The target is the deoxyribose operon repressor of Klebsiella pneumoniae.

Target sequence: MGEFHASNAIFMPLSLEDTLSHLSPDIAFYSAAGIDCEQGATCYNLEELPVKHWAMRHARYHVLVVDHSKFGKVRPARMGALAKFDVIASDICPDDELVALAKAQQISLLY

Starting minibinder: GFFFDDFLFVFNEDEILRKFDFSEEEKKEVEEGFNAIYKGKPISKKFIKNLLKLIEKEYGIDFSFFFQ

In silico complex, binder last:
Amino acid sequence: MGEFHASNAIFMPLSLEDTLSHLSPDIAFYSAAGIDCEQGATCYNLEELPVKHWAMRHARYHVLVVDHSKFGKVRPARMGALAKFDVIASDICPDDELVALAKAQQISLLY
Amino acid sequence: GFFFDDFLFVFNEDEILRKFDFSEEEKKEVEEGFNAIYKGKPISKKFIKNLLKLIEKEYGIDFSFFFQ
Repeated sequence: MGEFHASNAIFMPLSLEDTLSHLSPDIAFYSAAGIDCEQGATCYNLEELPVKHWAMRHARYHVLVVDHSKFGKVRPARMGALAKFDVIASDICPDDELVALAKAQQISLLY
Repeated sequence: GFFFDDFLFVFNEDEILRKFDFSEEEKKEVEEGFNAIYKGKPISKKFIKNLLKLIEKEYGIDFSFFFQ
């Protein structure tokens, strides 16, 4: 129930959205292919967005998990503003711009 | 839920407690972590790291870059 396994070609059919609308996750963990102070979190494939947006609307707590290769990158599919996430977890401390944004937006950095 | 080349994982407290075999001490830490979420209180970094380790073990996602 609380786990959704997706591939590169996942679609959100109408019946799936109805089922998901009755779920309220306590915590969600997201990857991203890019993390940028202005453009937010982004991923490569538009097919990833419906389920990620669903979790961003319905989960109580949001953890973005990236490695440093994703810092400063913007990819085609926009997940949302970084302020939507409660935690950004990474392998190393982000640059000064991201640290300042996280402090201003009350986003916890975990590294 | 998750993606193999990209992921999404969602959990409720009950699913975590049922899915994994926790000691009583571990169970209390999980319960305290989720209780902080429910009350809108600060969430410990240890709690988040512990959940990431469980995801890595259960689903085979390589988070080794994170735990260096």

Nothing here is measured: every structure and every effect on binding is a computed prediction.

Step 1. Do F2Y, I43P and L51M compromise binding?

Result: No, they are predicted to strengthen it, and this design becomes the incumbent. Binder Tyr2, in the opening loop, reaches target Asn8, whereas Phe2 had no steady partner. Pro43 preserves the contact with target Tyr61, and Met51 in helix 3 keeps target Phe29 but leaves Ile27. Binder Lys45 loses a backbone hydrogen bond to target Leu109. No single substitution can be credited.

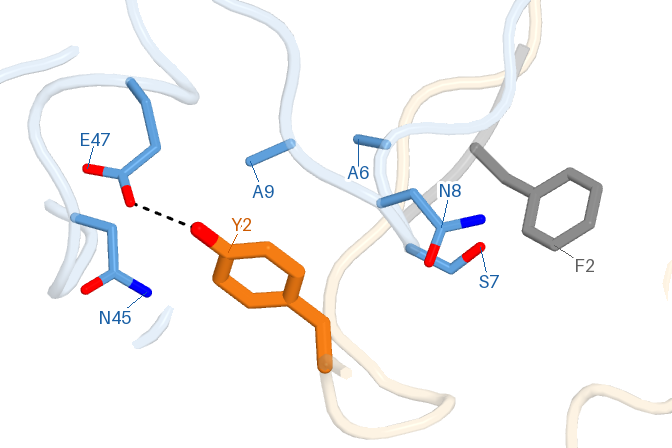
F2Y near target Asn8, with the old binder overlaid on the new pose: old side chain gray, new one orange, target residues blue. Here and below, any dashes link polar atoms that lie close in one sampled model; a bond that most other predictions lack is treated as absent in the text.

Step 2. Is binding preserved, improved or reduced following F9L, I48R and L52I?

Result: Greatly reduced in the model, so the incumbent stays. Leu9 maintains strand pairing with target Phe29. In helix 3, Arg48 trades target Val63 and Leu110 for Tyr61, Val87 and a hydrogen bond to Ser108, while Ile52 shifts from target Phe29 and Val65 to Val63. A charge on this hydrophobic face may be costly.

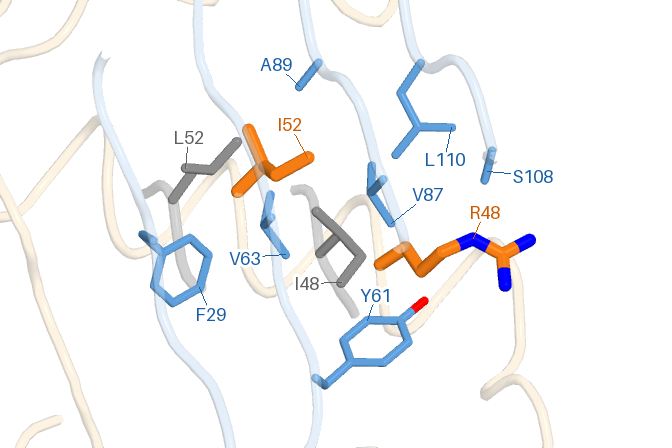
I48R and L52I beside target Phe29, Val63 and Leu110.

Step 3. How does a design with L8P and E15H compare with the incumbent?

Result: It is predicted to bind less well and is dropped. Pro8 touches the same target residues as Leu8 (Tyr30, Val51, Lys52 and Ala55), but neighbouring binder Phe7 loses its backbone pairing with target Ser31 and its packing on Phe29 and Tyr30. Proline's constrained backbone plausibly distorts the strand. His15 loses contact with target Gly2.

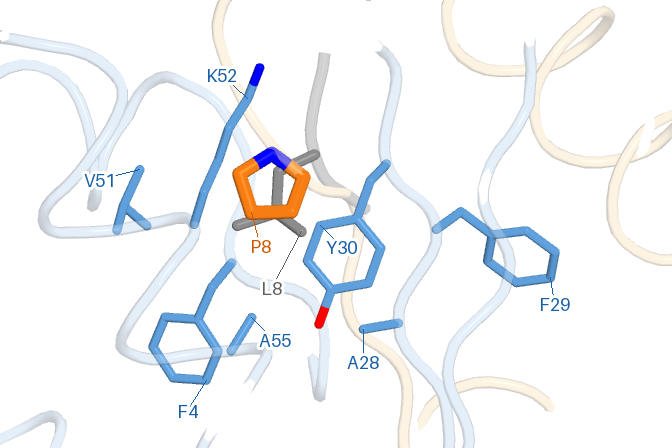
L8P among target Tyr30, Val51, Lys52 and Ala55.

Step 4. Do N12H, I37K and Y59F leave binding intact?

Result: No, predicted binding is severely impaired, and they are discarded. His12, just past the strand, gives up hydrogen bonds to target Ser24 and Asp26, and Phe59 cannot bond to target Glu3. Lys37 in helix 2 leaves target Ile27 while staying against Arg60, so lost hydrophobic packing and like charges may both hurt.

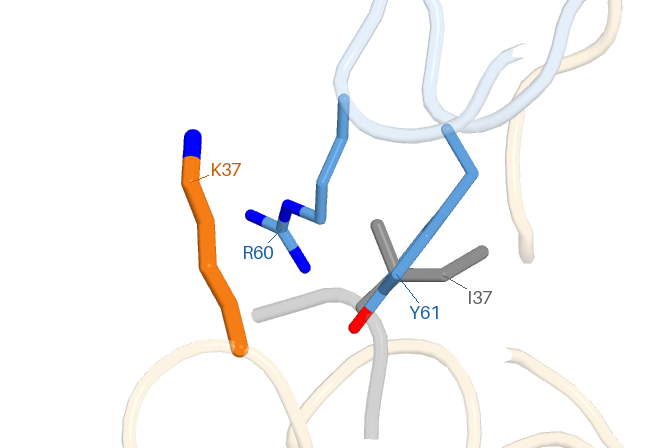
I37K beside target Arg60 and Tyr61, with the old binder overlaid on the new pose.

Step 5. Does binding survive Y2H and D6N?

Result: Yes, it is modelled as about equal, and the incumbent stays. His2 loses target Asn8, suggesting that contact is dispensable. Loop residue Asn6 still packs on target Glu48, and removing the like charge there brings no net gain in this pair.

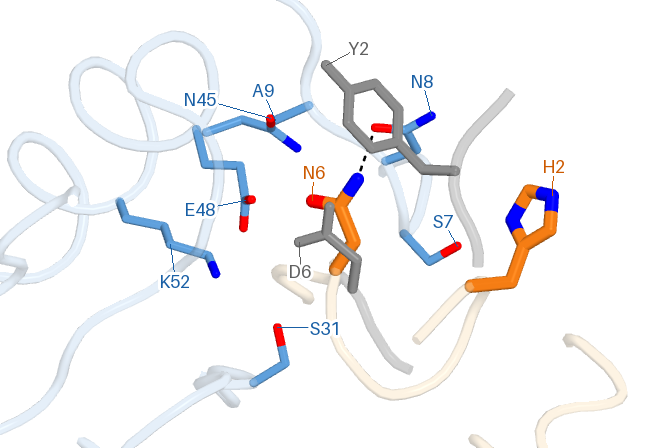
D6N and Y2H near target Asn8 and Glu48.

Step 6. Do F9Y and F66Y compromise binding?

Result: Yes, predicted binding weakens, so neither is kept. Tyr9 retains strand pairing but moves from target His5 to Glu3. In the binder's tail, Tyr66 exchanges target Leu110 for Asp91, and binder Asn12 loses its bond to target Asp26. The added hydroxyls may disturb packing that suits phenylalanine.

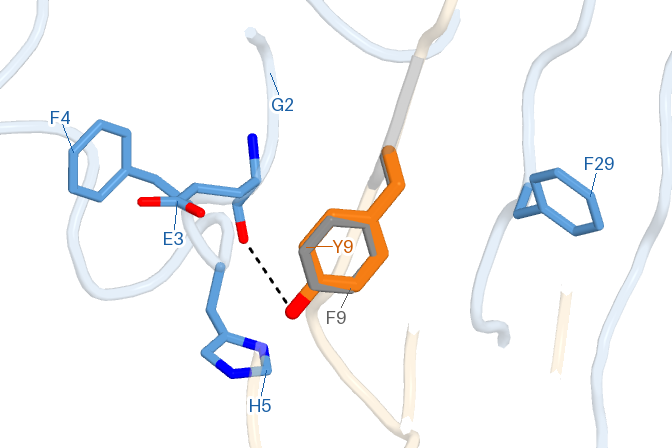
F9Y near target Glu3, His5 and Phe29.

Step 7. Is binding preserved, improved or reduced following Y2N, N12T and Y59F?

Result: Preserved in the prediction, leaving the incumbent in place. Asn2 and Phe59 have no steady partners, and Thr12 only grazes target Ser24, Pro25 and Asp26. The hydrogen bonds of binder Asn12 and Tyr59 thus seem optional, which points toward I37K in step 4, without isolating it.

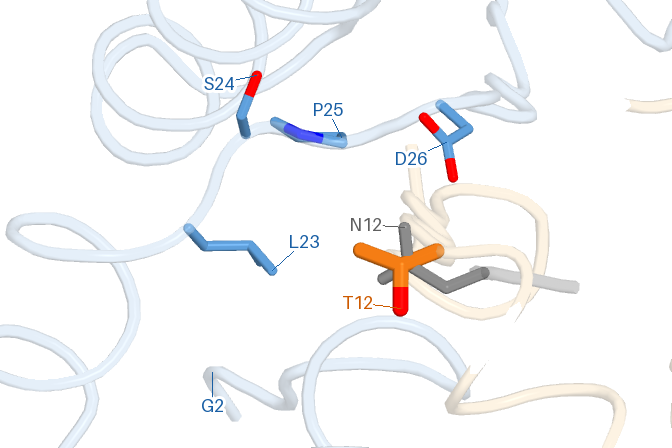
N12T beside target Ser24, Pro25 and Asp26.

Step 8. How does a design with V10M and Y38R compare with the incumbent?

Result: It is expected to roughly match the incumbent and does not replace it. On the strand, Met10 keeps target Phe4, Pro25 and Trp54, trading Glu3 and Ala28 for Ala55. In helix 2, Arg38 replaces tyrosine's hydrogen bond to target Asp26 with a salt bridge. Each seems to preserve the chemistry its site needs.

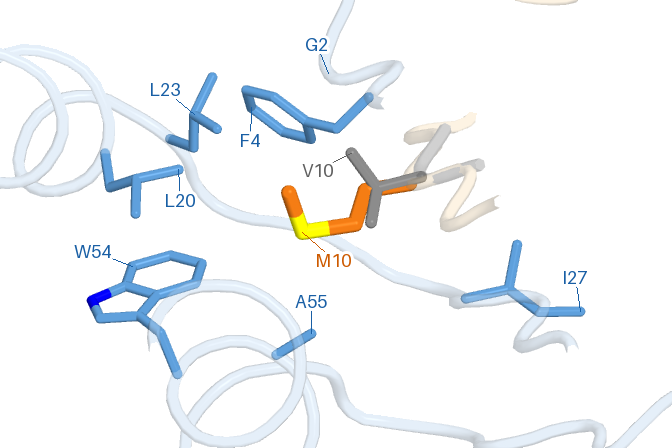
V10M near target Phe4, Trp54 and Ala55.

Step 9. Do N12Q, I55V and F66L leave binding intact?

Result: No, they are expected to impair it and are dropped. Gln12 keeps target Ser24 but loses Asp26. Val55 in helix 3 no longer reaches target Phe29, and Leu66 loses target Leu110. As position 12 tolerates some change, the smaller hydrophobic side chains are likelier causes.

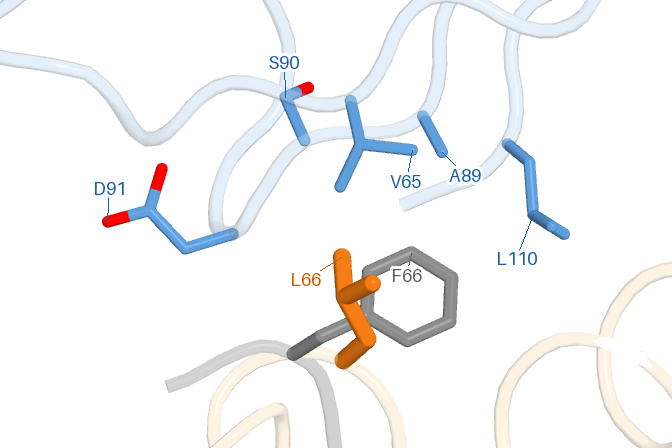
F66L beside target Ala89, Ser90 and Leu110.

Step 10. Does binding survive V10T, F47D and Q68S?

Result: No, it weakens sharply in the model, so the incumbent stays. Thr10 holds target Pro25 and Ala28 but loses Glu3, Phe4 and Trp54; its hydroxyl may suit this largely nonpolar pocket poorly. Asp47 and Ser68 replace residues that hardly meet the target, though losing Phe47 could destabilize the binder itself.

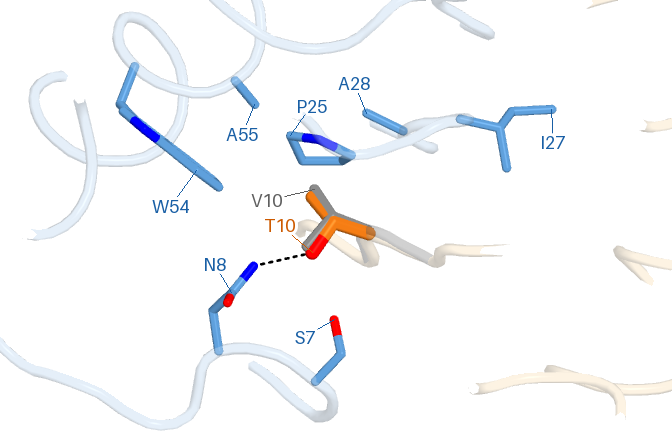
V10T near target Pro25, Ala28 and Trp54.

Step 11. Do L8Y, F34M and F66Y compromise binding?

Result: Yes, predicted binding falls steeply, and all are discarded. The binder shifts on the target. Tyr8 loses target Tyr30 and Ala55, and binder Val10 leaves target Ala28 and Trp54, perhaps because the larger ring displaces the strand. Met34 in helix 2 loses target Ile27, and Tyr66 leaves target Ala89 and Leu110.

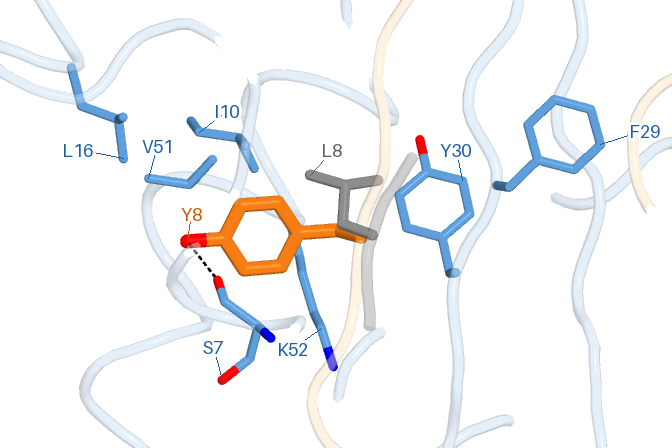
L8Y near target Ile10, Tyr30, Val51 and Lys52.

Step 12. Is binding preserved, improved or reduced following N12R and I48E?

Result: Reduced in the prediction, so the incumbent stays. Arg12 keeps the bond to target Ser24 but leaves Asp26. Glu48 of the binder bonds to target Tyr61 while abandoning Val63 and Leu110. As in step 2, a new hydrogen bond seems a poor exchange for hydrophobic packing here.

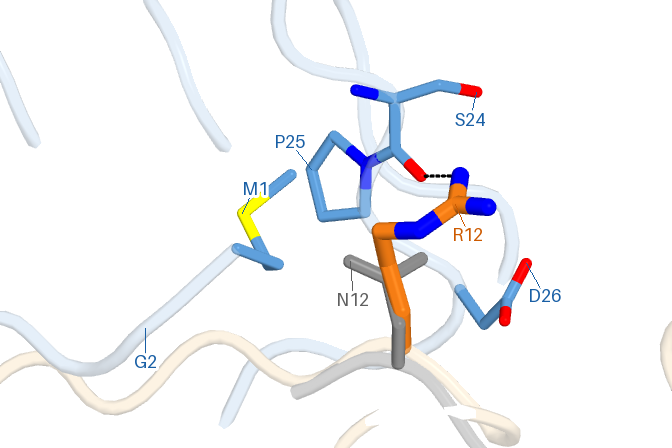
N12R beside target Met1, Ser24 and Asp26.

Step 13. How does a design with F4N and K49R compare with the incumbent?

Result: It is predicted to bind better and becomes the new incumbent. Arg49 in helix 3 retains lysine's packing on target Leu110 and adds a hydrogen bond to the backbone of Tyr111. That bond is a plausible reason, but F4N may contribute, although binder loop position 4 has no steady target contact before or after.

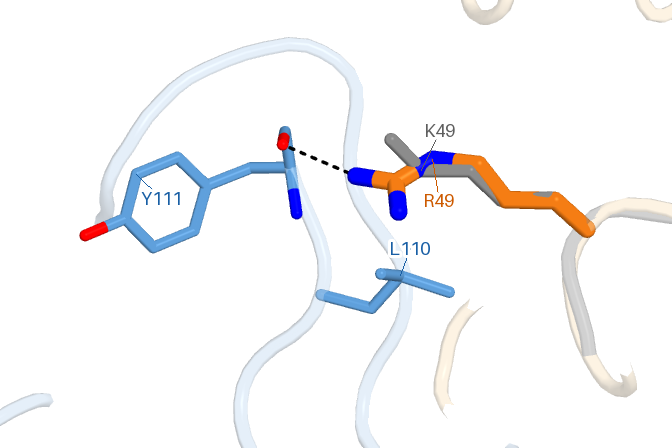
K49R beside target Leu110 and Tyr111.

Step 14. Do D6H, I48F and F66Y leave binding intact?

Result: No, modelled binding is impaired, and they are dropped. His6 bonds to target Glu48, Phe48 extends its packing to target Tyr61 and Val87, and Tyr66 bonds to the backbone of target Val66 and Ala89. Binder Arg49 slips off target Leu110, but otherwise the contacts do not explain the decline.

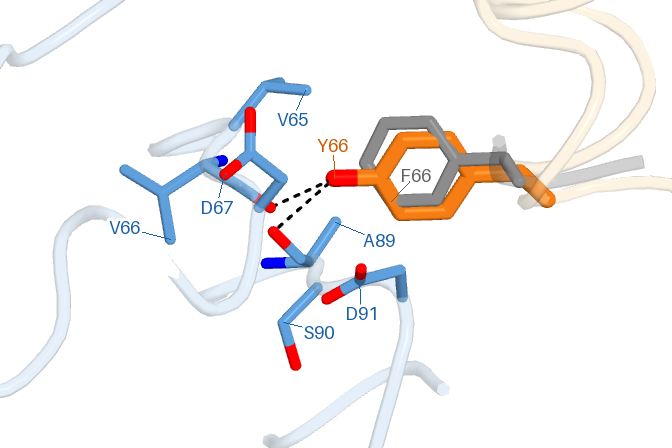
F66Y near target Val65, Val66, Ala89 and Ser90.

Step 15. Does binding survive D5Y, F9L and I55V?

Result: No, it is predicted to weaken, so the incumbent stays. Tyr5, like Asp5, merely brushes target Ser31, and Leu9 preserves strand pairing. Val55 largely withdraws from target Phe29, echoing step 9 and suggesting that valine is too short.

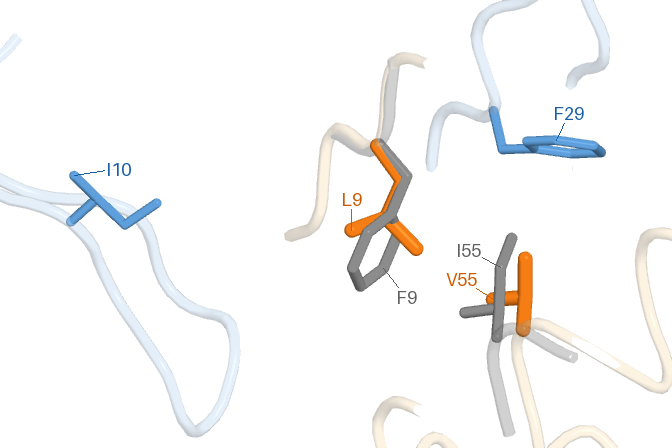
F9L and I55V near target Ile10 and Phe29.

Step 16. Do R49Y, I55W and F66I compromise binding?

Result: Yes, heavily in the model, and none is kept. Tyr49 loses the bond to target Tyr111, and Ile66 loses target Ser90. Trp55 still packs on target Phe29, but binder Phe11 leaves both that residue and Ile27, so tryptophan's bulk may crowd the interface.

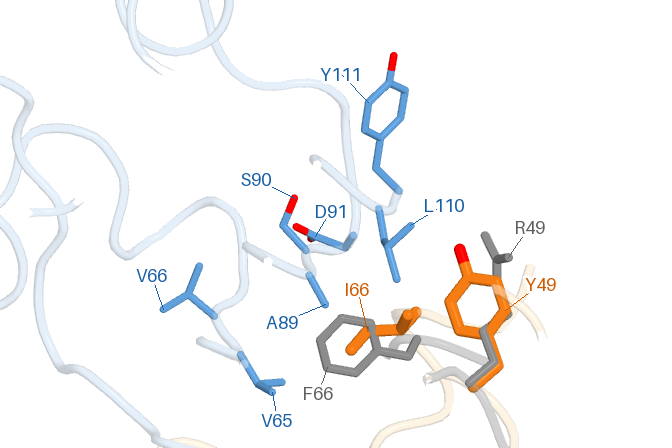
F66I and R49Y near target Ala89, Ser90, Leu110 and Tyr111.

Step 17. Is binding preserved, improved or reduced following D5F, Y38N and L52H?

Result: Greatly reduced in the prediction, so the incumbent stays. Phe5 remains peripheral, while Asn38 loses target Asp26 and bonds to Arg60. His52 keeps leucine's partners, target Phe29 and Val65, but its polar ring probably suits them poorly. Binder Phe63 also loses target Val65.

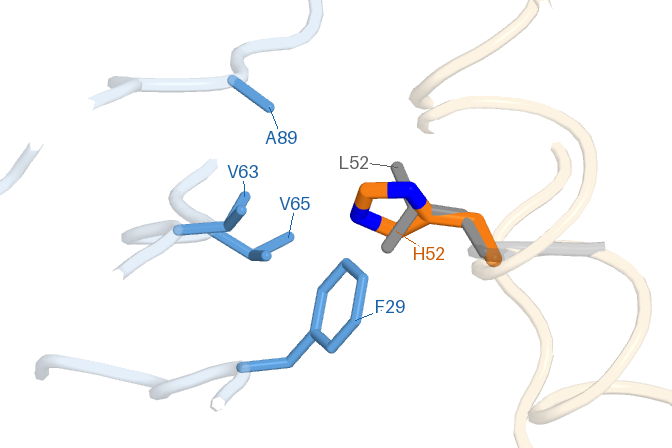
L52H beside target Phe29 and Val65.

Step 18. How does a design with L8F, E13Q and P43H compare with the incumbent?

Result: It is expected to bind far less well and is discarded. Phe8 keeps leucine's partners, Gln13 keeps the backbone bond to target Asp26, and His43 adds a bond to target Tyr61. Binder Asn12 loses its hydrogen bonds, a loss tolerated earlier. The contacts leave the drop unexplained, though crowding at position 8 is possible.

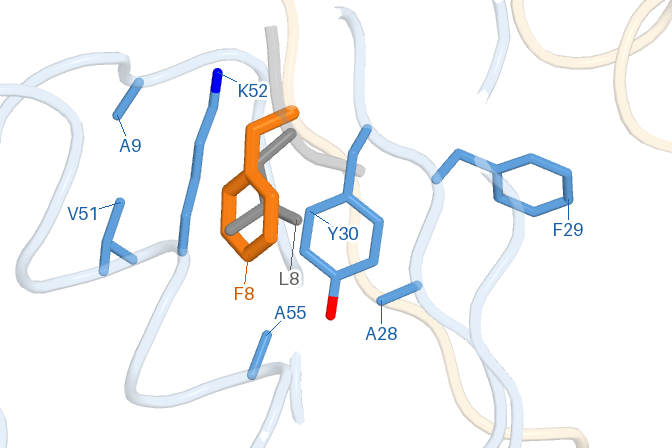
L8F among target Tyr30, Val51, Lys52 and Ala55.

Step 19. Do D6S, N12K and F65R leave binding intact?

Result: Yes, predicted binding is essentially unchanged, and the incumbent stays. Ser6 only skims target Glu48, and Lys12 keeps target Ser24 but loses Asp26. In the tail, Arg65 trades packing on target Val66, Asp67 and Asp91 for a salt bridge to Asp91 and a hydrogen bond to His68, apparently an even exchange.

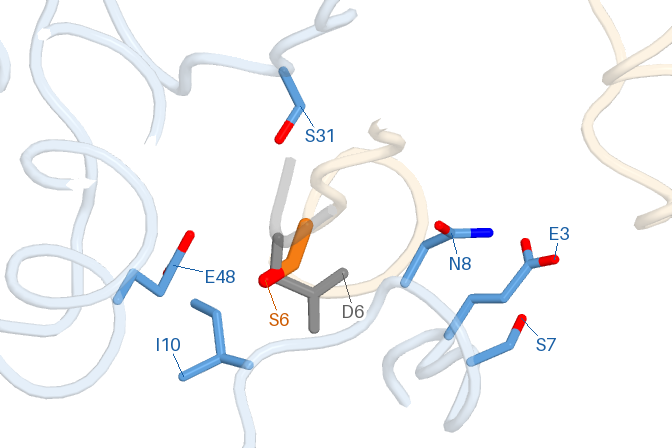
D6S near target Glu3, Ser31 and Glu48.

The best design overall comes from step 13. It carries F2Y, F4N, I43P, K49R and L51M, has a confidently modelled interface, and is predicted to bind better than the start.

Final minibinder: GYFNDDFLFVFNEDEILRKFDFSEEEKKEVEEGFNAIYKGKPPSKKFIRNMLKLIEKEYGIDFSFFFQ

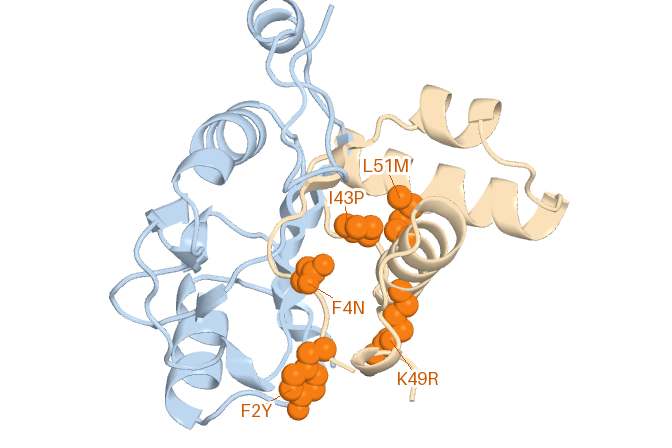
The final complex, with the target pale blue, the binder pale orange and side chains that differ from the start as orange spheres.

The predictions favor a binder that pairs its backbone, from Phe7 to Phe11, with target Asp26 to Ser31. Along that stretch, they favor Phe7 and Phe11 against target Phe29, phenylalanine at 9, leucine at 8, and valine or methionine at 10 against target Trp54. Binder Phe34 and Ile37 cover target Ile27, while tyrosine or arginine at 38 serves target Asp26. Helix 3 needs well-fitted nonpolar side chains, Ile48, Met51, Leu52 and Ile55, over target Phe29, Val63, Val65 and Leu110. Arg49 can reach the target's terminal backbone, and Phe66 suits target Ala89 and Ser90. Binder positions 2, 6, 12, 59 and 65 allow some variation.

Because the substitutions come in groups, the cautions are inferences. The predictions disfavor proline or aromatic rings at binder position 8, charges at 37 or 48, polar groups at 10 or 52, valine or tryptophan at 55, and replacing Phe66. Extra hydrogen bonds appear most useful when the hydrophobic packing stays in place.